User: The target is a bacterial YlxP-like protein.

Target sequence: MKNNTCIIGSLVFEIEIPDAFSLKEKRRVLNSLKTKIKNKFNVSISEIGEKDIWNRSVLAVVTVSDSRNFVDEILQKVVNFFENFAYINILSIREEIL

Starting antibody Fv, numbered sequentially along each chain: VH: QVQLVQSGAEVKKPGSSVKVSCKASGYTITDYRMHWVRQAPGQGLEWIGYILANAGKIEYNQKFKDKATITADESTNTAYMELSSLRSEDTAVYYCARLQIYGSYWGQGTLVTVSS VL: DIQMTQSPSTLSASVGDRVTITCSASSSVNFLHWYQQKPGKAPKLLIYTASNLASGVPARFSGSGSGTEFTLTISSLQPDDFATYYCHQYSSSPNTFGQGTKVEVK

Folding the sequences together gives this model.
């Protein structure tokens, strides 16, 4: 058996949702973002922090491939999508490629 | 390949206005933030603002909010910045740029000279 | 507004020198970029998010730092590296640039 390459890429976004004034409004924004991300990219996405704060969230995104270049490309495209999503501001990004 | 091509240099009198264009190729400009940055002769870089047209979002540096008007035209894939009530201190090279967390693309710059 | 202060303003160096430029922010920034600019040209991205080398940029360029203190290093200066360098915070509105560091021949 030859080595099987498994490259795992992850992003952790800290975001602000400046026009959310309730958890219901926040969840509407996050559900829209999650749905669009899952439809456009082969990734898993989940809220992992600040769940009870109206105007903040921590979101994790993960992808896997046998190609480092493909993982890098997907992570960059996901960041570009977040950056151009109207209802949020990105406060920080942590990227890891394993 | 992403490319940003700006309109040519302008010489203007004080009190007039100028509209600088930035034509994009290789992508749809309404999908990404288009920034404007100026550089006065011999000086550093100064951020003016951006447009994200698909989101209906425009943001200005407070310093320029009464000076600059940023727009975009999807049908021609072109962004615009209009400068009003020009004064000599508005003399600068004006750049359009697609600025991103992971990269940037810049136009070649447009020199606007304001002199009597 | 986050003020970005570069040091030094001007640096005289010879080919082969190790060059270090610093950038201090008045408050914490999460997205810091380094640009190179030559006369009559648009800025060129060298480093994004403090430490990541942009595509096509030689490996002699590197960036480090976080929070309020950031460093651009050129490990062995080449003739093509005589230029002006800017740090740029992309973390908050308004975006702000450092005042620039001119690297010139000694």
């Amino acid at each position: 058996m030859k080595n099987n390459t498994c490259i795992i890429g992850s992003l952790v976004f800290e975001i602000e949702i400046p026009d959310a004034f309730s958890l219901k409004e926040k969840r509407r924004v996050l559900n829209s973002l999650k749905t669009k991300i899952k439809n456009k990219f082969n990734v898993s996405i989940s809220e992992i922090g600040e769940k009870d704060i109206w105007n903040r969230s921590v979101l994790a995104v993960v992808t896997v491939s046998d190609s480092r270049n493909f993982v890098d490309e997907i992570l960059q495209k996901v960041v570009n999508f977040f950056e151009n999503f109207a209802y949020i501001n990105i406060l920080s990004i942590r990227e890891e490629i394993l | 390949q992403v490319q940003l091509v700006q309109s040519g240099a302008e010489v203007k009198k004080p009190g007039s206005s100028v509209k600088v264009s930035c034509k994009a190729s290789g992508y749809t400009i309404t999908d990404y933030r288009m920034h404007w940055v100026r550089q006065a002769p011999g000086q550093g870089l100064e951020w003016i603002g951006y447009i994200l047209a698909n989101a209906g979002k425009i943001e200005y540096n407070q310093k320029f909010k009464d000076k600059a008007t940023i727009t975009a035209d999807e049908s021609t894939n072109t962004a615009y910045m209009e400068l009003s009530s020009l004064r000599s201190e508005d003399t600068a090279v004006y750049y359009c740029a697609r600025l991103q967390i992971y990269g940037s693309y810049w136009g070649q710059g447009t020199l606007v000279t304001v002199s009597s | 507004d986050i003020q970005m202060t570069q040091s030094p303003s001007t640096l005289s160096a010879s080919v082969g020198d190790r060059v270090t430029i610093t950038c201090s922010a008045s408050s914490s920034v999460n997205f810091l970029h380094w640009y190179q600019q030559k006369p009559g040209k648009a800025p060129k991205l060298l480093i994004y998010t403090a430490s990541n080398l942009a595509s096509g940029v030689p490996a002699r360029f590197s960036g480090s730092g976080s929070g309020t203190e950031f460093t651009l290093t050129i490990s062995s200066l080449q003739p093509d590296d005589f230029a002006t360098y800017y740090c740029h915070q992309y973390s908050s509105s308004p975006n702000t640039f450092g005042q620039g560091t001119k690297v010139e021949v000694k």

Model: All structures and outcomes here are computed predictions, unverified by measurement.

User: How does heavy-chain p.Arg33Lys alter the way the binder recognises the target?

Model: Predicted recognition improves. Like arginine, lysine at this CDR-H1 position hydrogen-bonds to the backbone of target Glu83 and, through its own backbone, to target Asn84. The positive charge also stays, and these unchanged contacts do not explain the gain. This candidate becomes the template for further swaps.

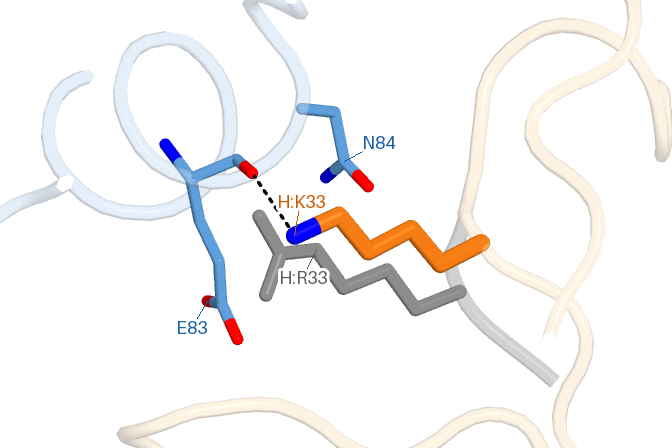
Heavy-chain p.Arg33Lys, with the old side chain gray, the new one orange, and target Glu83 and Asn84 blue. Only one of the repeated predictions is pictured each time, with dashes for its possible hydrogen bonds; the text follows the consensus of the predictions, so the two can differ.

User: Predict the consequence of heavy-chain p.Tyr102Arg for target engagement.

Model: Probably no real change in predicted engagement. In CDR-H3, arginine lies against the target's helical Gln76 and Val79 as tyrosine does, and turns a hydrogen bond with target Glu95 into a salt bridge. Heavy-chain Ile101 loses contact with Val79, however, perhaps offsetting any benefit. The template keeps tyrosine.

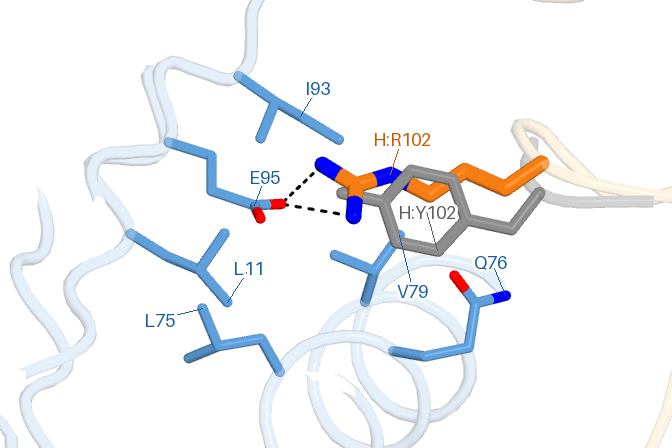
Heavy-chain p.Tyr102Arg near target Gln76, Val79 and Glu95.

User: What would you expect if heavy-chain p.Tyr102Pro were tested against the target?

Model: Expect much weaker binding, with no reliable pose modelled. Proline lacks the reach that lets tyrosine cover target Gln76 and Val79 and bond to Glu95, and its rigid ring may distort the loop. The swap is dropped.

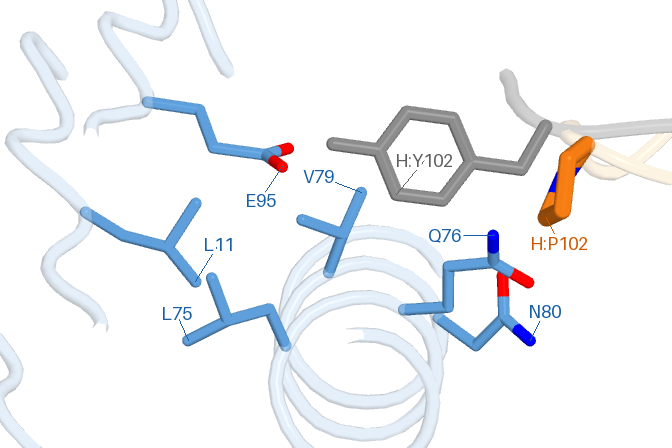
Heavy-chain p.Tyr102Pro laid onto the template's pose, near target Gln76, Val79 and Glu95.

User: Should I expect heavy-chain p.Tyr32Asn + p.Ile101Leu to leave binding intact, or change it?

Model: Expect it to stay about the same. In CDR-H1, Asn32 trades tyrosine's packing on target Asn84 for hydrogen bonds to target Asn80 and Asn84. In CDR-H3, the similarly hydrophobic Leu101 preserves isoleucine's packing on target Val79 and Glu83 and its backbone bond to Glu83. Light-chain Tyr90 stops packing against Glu83. Neither swap is kept.

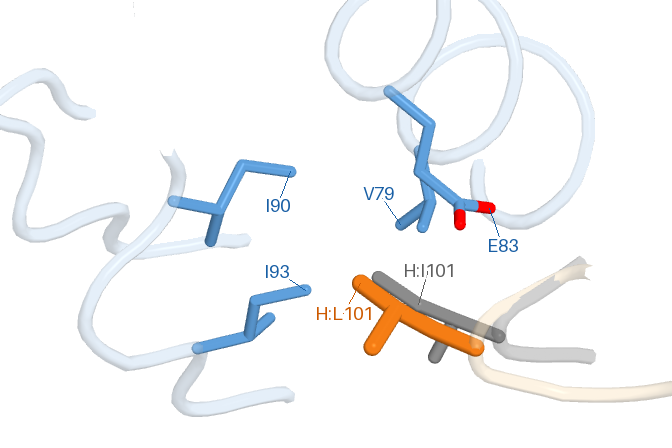
Heavy-chain p.Ile101Leu near target Val79, Glu83, Ile90 and Ile93.

User: How does light-chain p.Tyr90Arg alter recognition?

Model: Predicted recognition is essentially unchanged. This CDR-L3 tyrosine rests against target Glu83 and hydrogen-bonds to it, whereas arginine forms a salt bridge. Charge pairing seems an even trade for those contacts, and tyrosine stays.

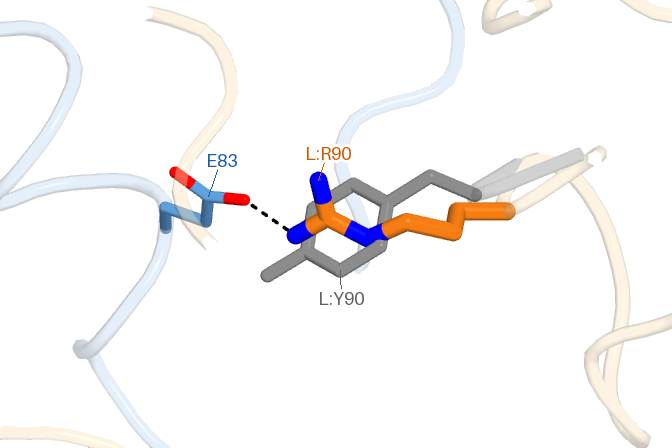
Light-chain p.Tyr90Arg beside target Glu83.

User: What does light-chain p.Tyr48Gln mean for engagement?

Model: Stronger engagement is predicted. This framework position only grazes target Gln76 with either side chain, so the effect may be indirect. Heavy-chain Tyr102 gains a backbone hydrogen bond to target Asn80, while heavy-chain Gln100 switches from bonding with Asn80 to packing against it. Heavy-chain Lys33 loses its bond to the backbone of target Glu83, and light-chain Phe31 leaves target Ser92. The smaller residue may let CDR-H3 settle differently. This candidate is the new template.

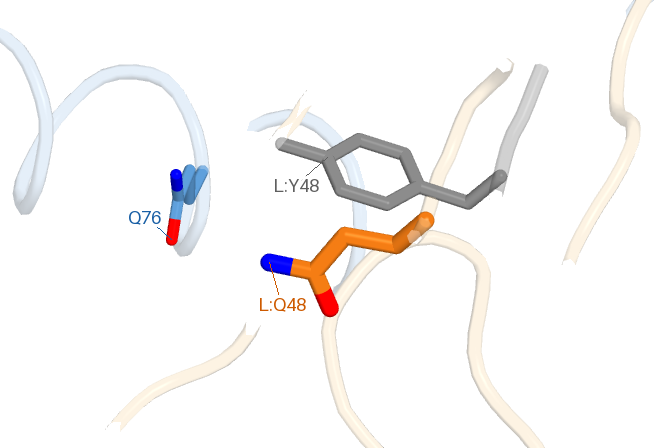
Light-chain p.Tyr48Gln beside target Gln76.

User: What would you expect from heavy-chain p.Gln100Ile?

Model: Expect far weaker binding. Isoleucine keeps this CDR-H3 position against target Asn80 and also touches target Glu83, so lost contact is not the explanation. A branched hydrocarbon may suit these polar neighbours less well than glutamine's flexible amide. The template keeps Gln100.

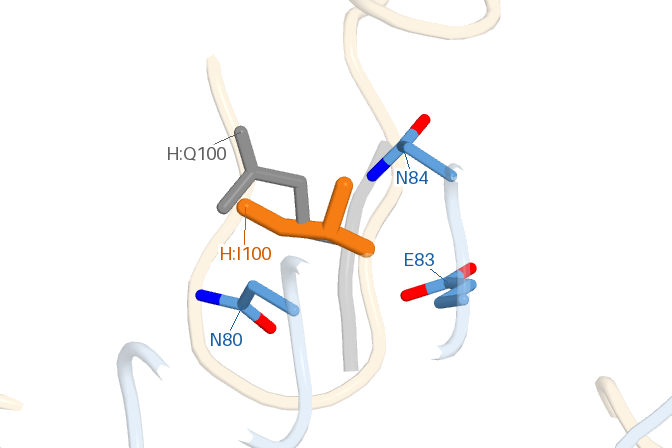
Heavy-chain p.Gln100Ile near target Asn80, Glu83 and Asn84.

User: Would heavy-chain p.Lys33Asn leave binding intact, or change it?

Model: Change it for the worse, according to the prediction. The backbone hydrogen bond to target Asn84 survives, so direct contacts reveal little. The short, neutral asparagine plausibly misses lysine's attraction to the nearby acidic target Glu83. Lysine stays.

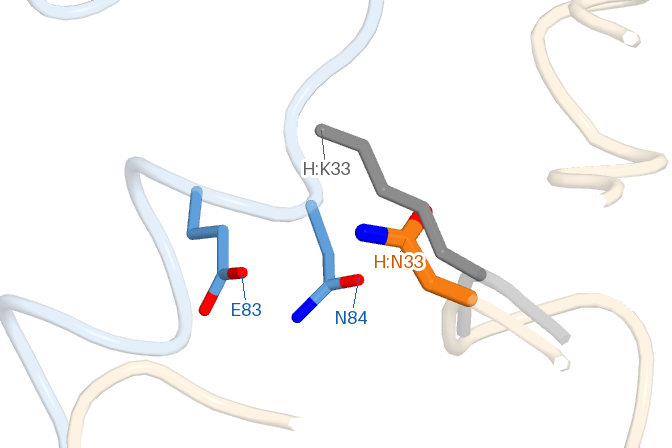
Heavy-chain p.Lys33Asn near target Glu83 and Asn84.

User: How does heavy-chain p.Tyr32Met + p.Tyr102Asp affect recognition?

Model: Predicted recognition worsens sharply, and no dependable complex emerges. In the template, Tyr32 rests on target Asn84, while Tyr102 covers target Gln76 and Val79 and bonds through its backbone to Asn80. Aspartate offers little packing surface and could be repelled by target Glu95, though methionine may share the blame. Both swaps are discarded.

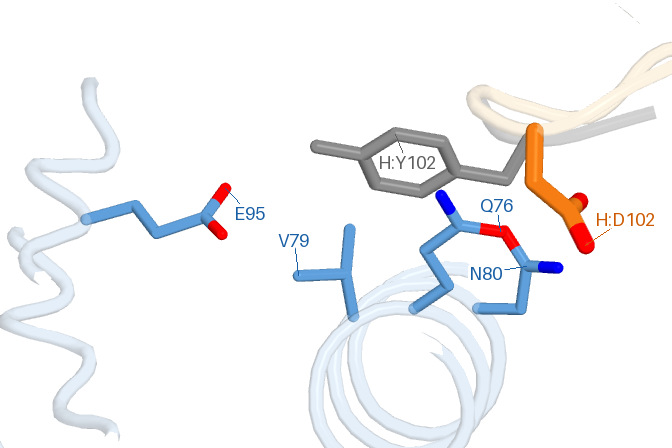
Heavy-chain p.Tyr102Asp laid onto the template's pose, near target Gln76, Val79, Asn80 and Glu95.

User: Predict the consequence of heavy-chain p.Tyr32Arg + light-chain p.Phe31Trp.

Model: Probably stronger engagement, going by the modelling. In CDR-L1, phenylalanine contacts target Ile93, while the broader tryptophan spans both Ile90 and Ile93, a hydrophobic patch on the target's strand. Arg32 only brushes target Asn84, where tyrosine packs, but neighbouring heavy-chain Lys33 gains a salt bridge to target Glu83. Either swap could be responsible, and both enter the template.

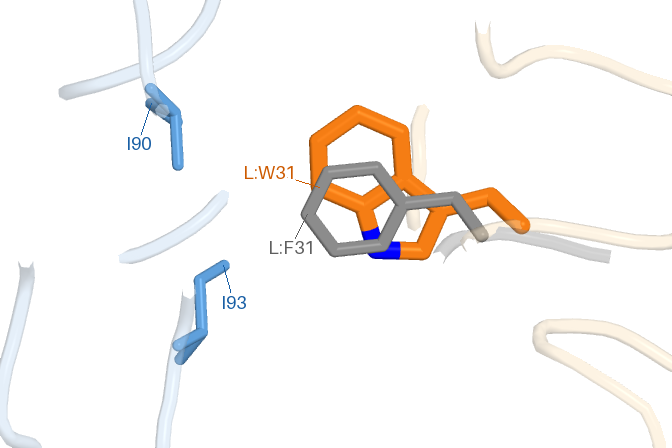
Light-chain p.Phe31Trp near target Ile90 and Ile93.

User: What would you expect if heavy-chain p.Lys33His were applied?

Model: Expect weaker binding. Histidine keeps the backbone bond to target Asn84, adds another hydrogen bond to it, and packs against both Asn84 and Glu83. Yet the salt bridge to Glu83 disappears. As with asparagine, this suggests that positive charge matters here more than added contact. Lys33 remains.

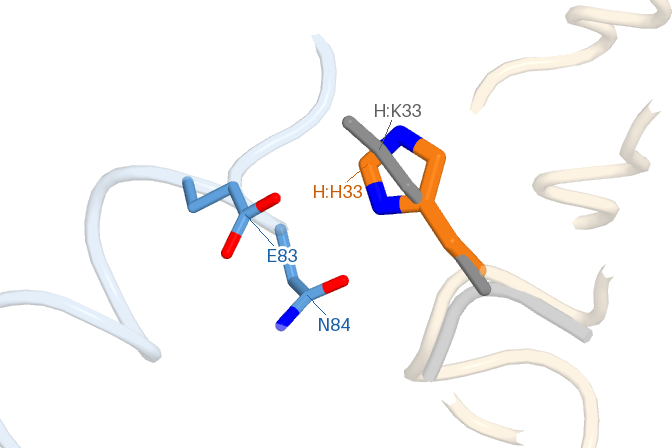
Heavy-chain p.Lys33His near target Glu83 and Asn84.

User: Should I expect heavy-chain p.Ile101Arg to preserve binding, or change it?

Model: Expect a large change for the worse. Arginine retains contact with target Val79 and the backbone bond to target Glu83, but loses isoleucine's packing on Glu83 and forms no salt bridge in return. Since leucine is tolerated in the earlier pair, this spot appears to favor a compact hydrophobic residue. The template keeps isoleucine.

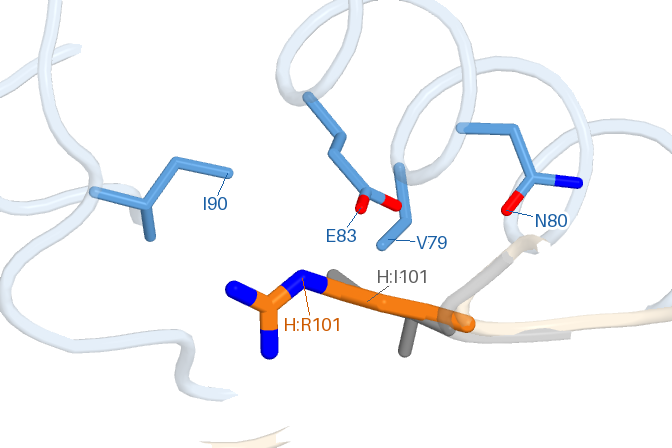
Heavy-chain p.Ile101Arg near target Val79, Asn80, Glu83 and Ile90.

User: How does heavy-chain p.Leu99Glu alter recognition?

Model: Predicted recognition is much poorer, with no trustworthy placement on the target. Leu99 in CDR-H3 makes only glancing contact with target Glu83. Glutamate there may repel that residue or unsettle the loop, so even a marginal contact position can matter. Leucine is retained.

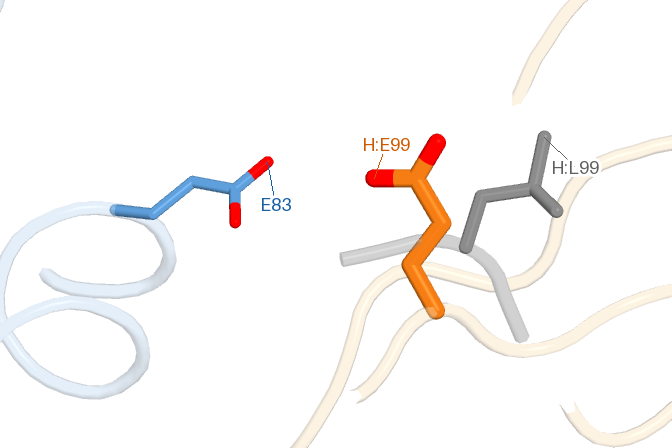
Heavy-chain p.Leu99Glu laid onto the template's pose, beside target Glu83.

User: What follows for engagement from heavy-chain p.Tyr102Gln + light-chain p.Trp31Val?

Model: Far weaker engagement is predicted, without a convincing bound pose. The pair removes the tyrosine ring from target Gln76 and Val79 and the tryptophan ring from target Ile90 and Ile93. The smaller replacements probably cover these surfaces poorly, but their effects cannot be separated. Neither is adopted.

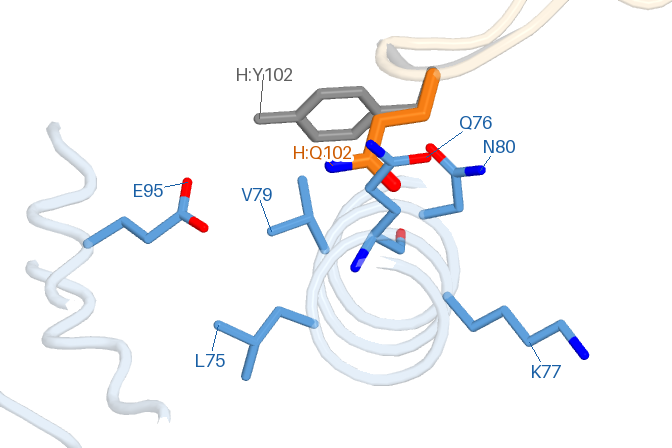
Heavy-chain p.Tyr102Gln laid onto the template's pose, near target Gln76, Val79, Asn80 and Glu95.

User: What would you expect from heavy-chain p.Lys33Leu + p.Leu52Phe?

Model: Expect much weaker binding. Leu33 scarcely reaches target Glu83 and Asn84, giving up lysine's salt bridge and backbone bond. In CDR-H2, Phe52 extends leucine's packing on Asn84 to target Ala86, and heavy-chain Tyr102 bonds to target Glu95. The loss fits the other uncharged replacements of Lys33, although phenylalanine may contribute. The template stands.

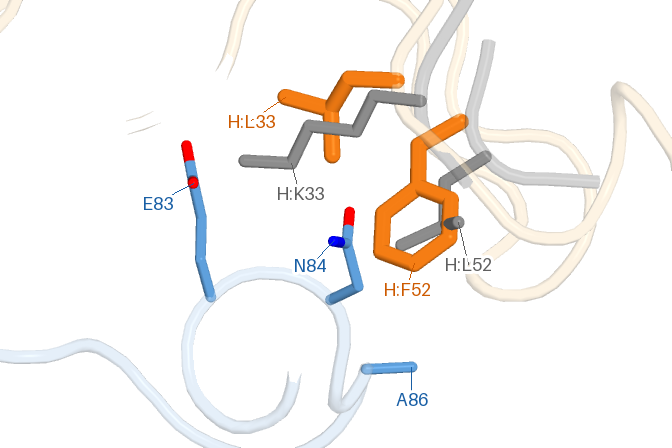
Heavy-chain p.Lys33Leu + p.Leu52Phe near target Glu83, Asn84 and Ala86.

User: Would heavy-chain p.Tyr102Leu + light-chain p.Trp31Phe leave binding intact, or change it?

Model: Change it greatly for the worse, the prediction says. Leu102 still touches target Gln76 and Val79 but lacks the backbone bond to Asn80. Phe31 spreads along target Ile90, Leu91, Ser92 and Ile93, heavy-chain Ile101 reaches Ile93, and light-chain Asn30 bonds to the Leu91 backbone. Meanwhile, heavy-chain Lys33 loses its salt bridge to target Glu83, and heavy-chain Gln100 leaves Asn80. Extra contact with the strand apparently cannot make up for a looser hold on the helix. Both swaps are dropped.

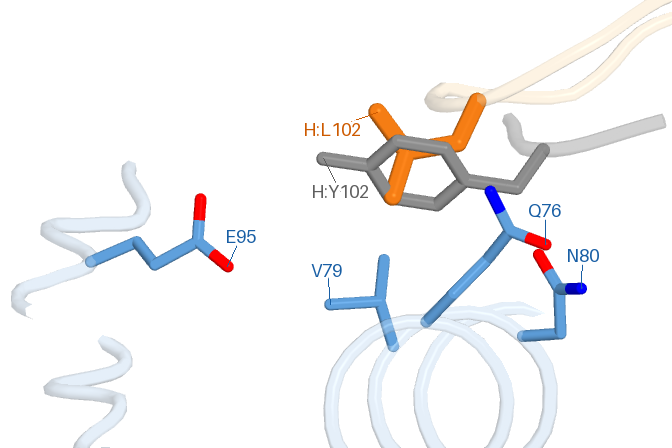
Heavy-chain p.Tyr102Leu near target Gln76, Val79, Asn80 and Glu95.

User: How does heavy-chain p.Leu52Ile + p.Leu99Tyr alter recognition?

Model: Predicted recognition worsens greatly. Ile52 packs on target Ala86 instead of Asn84, and Tyr99 makes no lasting target contact where leucine brushes Glu83. In the heavy chain, Lys33 gains packing on Glu83, Lys57 bonds to the Ala86 backbone and Gln100 bonds to Asn84. However, Ala55 leaves Ala86, and Ile101 loses its backbone bond to Glu83. The loops seem to shift unfavorably, through either swap or both. The template is unchanged.

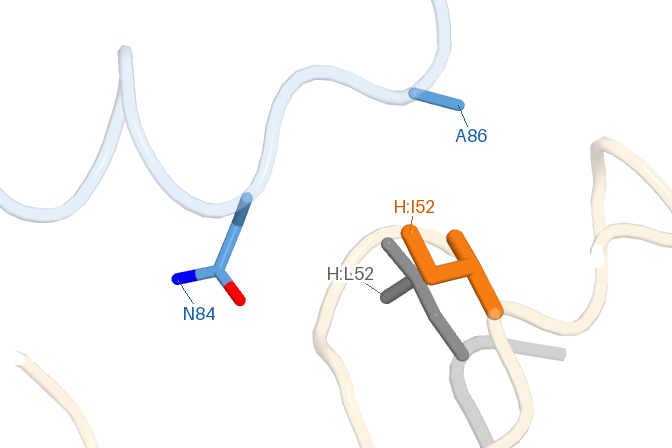
Heavy-chain p.Leu52Ile near target Asn84 and Ala86.

User: Which design comes out best overall?

Model: The one carrying heavy-chain p.Tyr32Arg + p.Arg33Lys and light-chain p.Phe31Trp + p.Tyr48Gln. It is predicted to bind far better than the starting antibody, with a confidently modelled interface.

Final sequence: VH: QVQLVQSGAEVKKPGSSVKVSCKASGYTITDRKMHWVRQAPGQGLEWIGYILANAGKIEYNQKFKDKATITADESTNTAYMELSSLRSEDTAVYYCARLQIYGSYWGQGTLVTVSS VL: DIQMTQSPSTLSASVGDRVTITCSASSSVNWLHWYQQKPGKAPKLLIQTASNLASGVPARFSGSGSGTEFTLTISSLQPDDFATYYCHQYSSSPNTFGQGTKVEVK

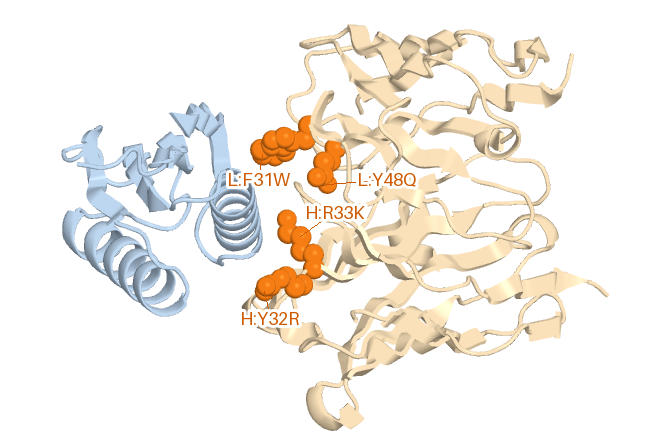
The final complex, with the target pale blue, the binder pale orange, and side chains that differ from the start as orange spheres.

User: What does this target want from a binder?

Model: The predictions favor a firm hold on the target helix from Gln76 to Asn84, centred on Glu83. That acidic residue is best met by lysine at heavy-chain 33, a compact hydrophobic residue with a backbone hydrogen bond at heavy-chain 101, and tyrosine or arginine at light-chain 90.

Along the helix, they favor polar glutamine at heavy-chain 100 against target Asn80, and a long-reaching residue at heavy-chain 102, tyrosine or arginine, over target Gln76 and Val79. Heavy-chain Leu52 and Ala55 supply modest packing on target Asn84 and Ala86. Light-chain Trp31 covers target Ile90 and Ile93, though its benefit is seen only together with heavy-chain Arg32. Glutamine is preferred to tyrosine at light-chain 48, at the edge of the site.

In the heavy chain, the predictions argue against removing the charge at 33, putting an acid at 99, isoleucine at 100 or arginine at 101, and using proline at 102. Other smaller residues at 102 also fare badly, though only paired swaps show this. Added contacts are no guarantee of better predicted binding, especially when they cost the bonds to target Asn80 or Glu83.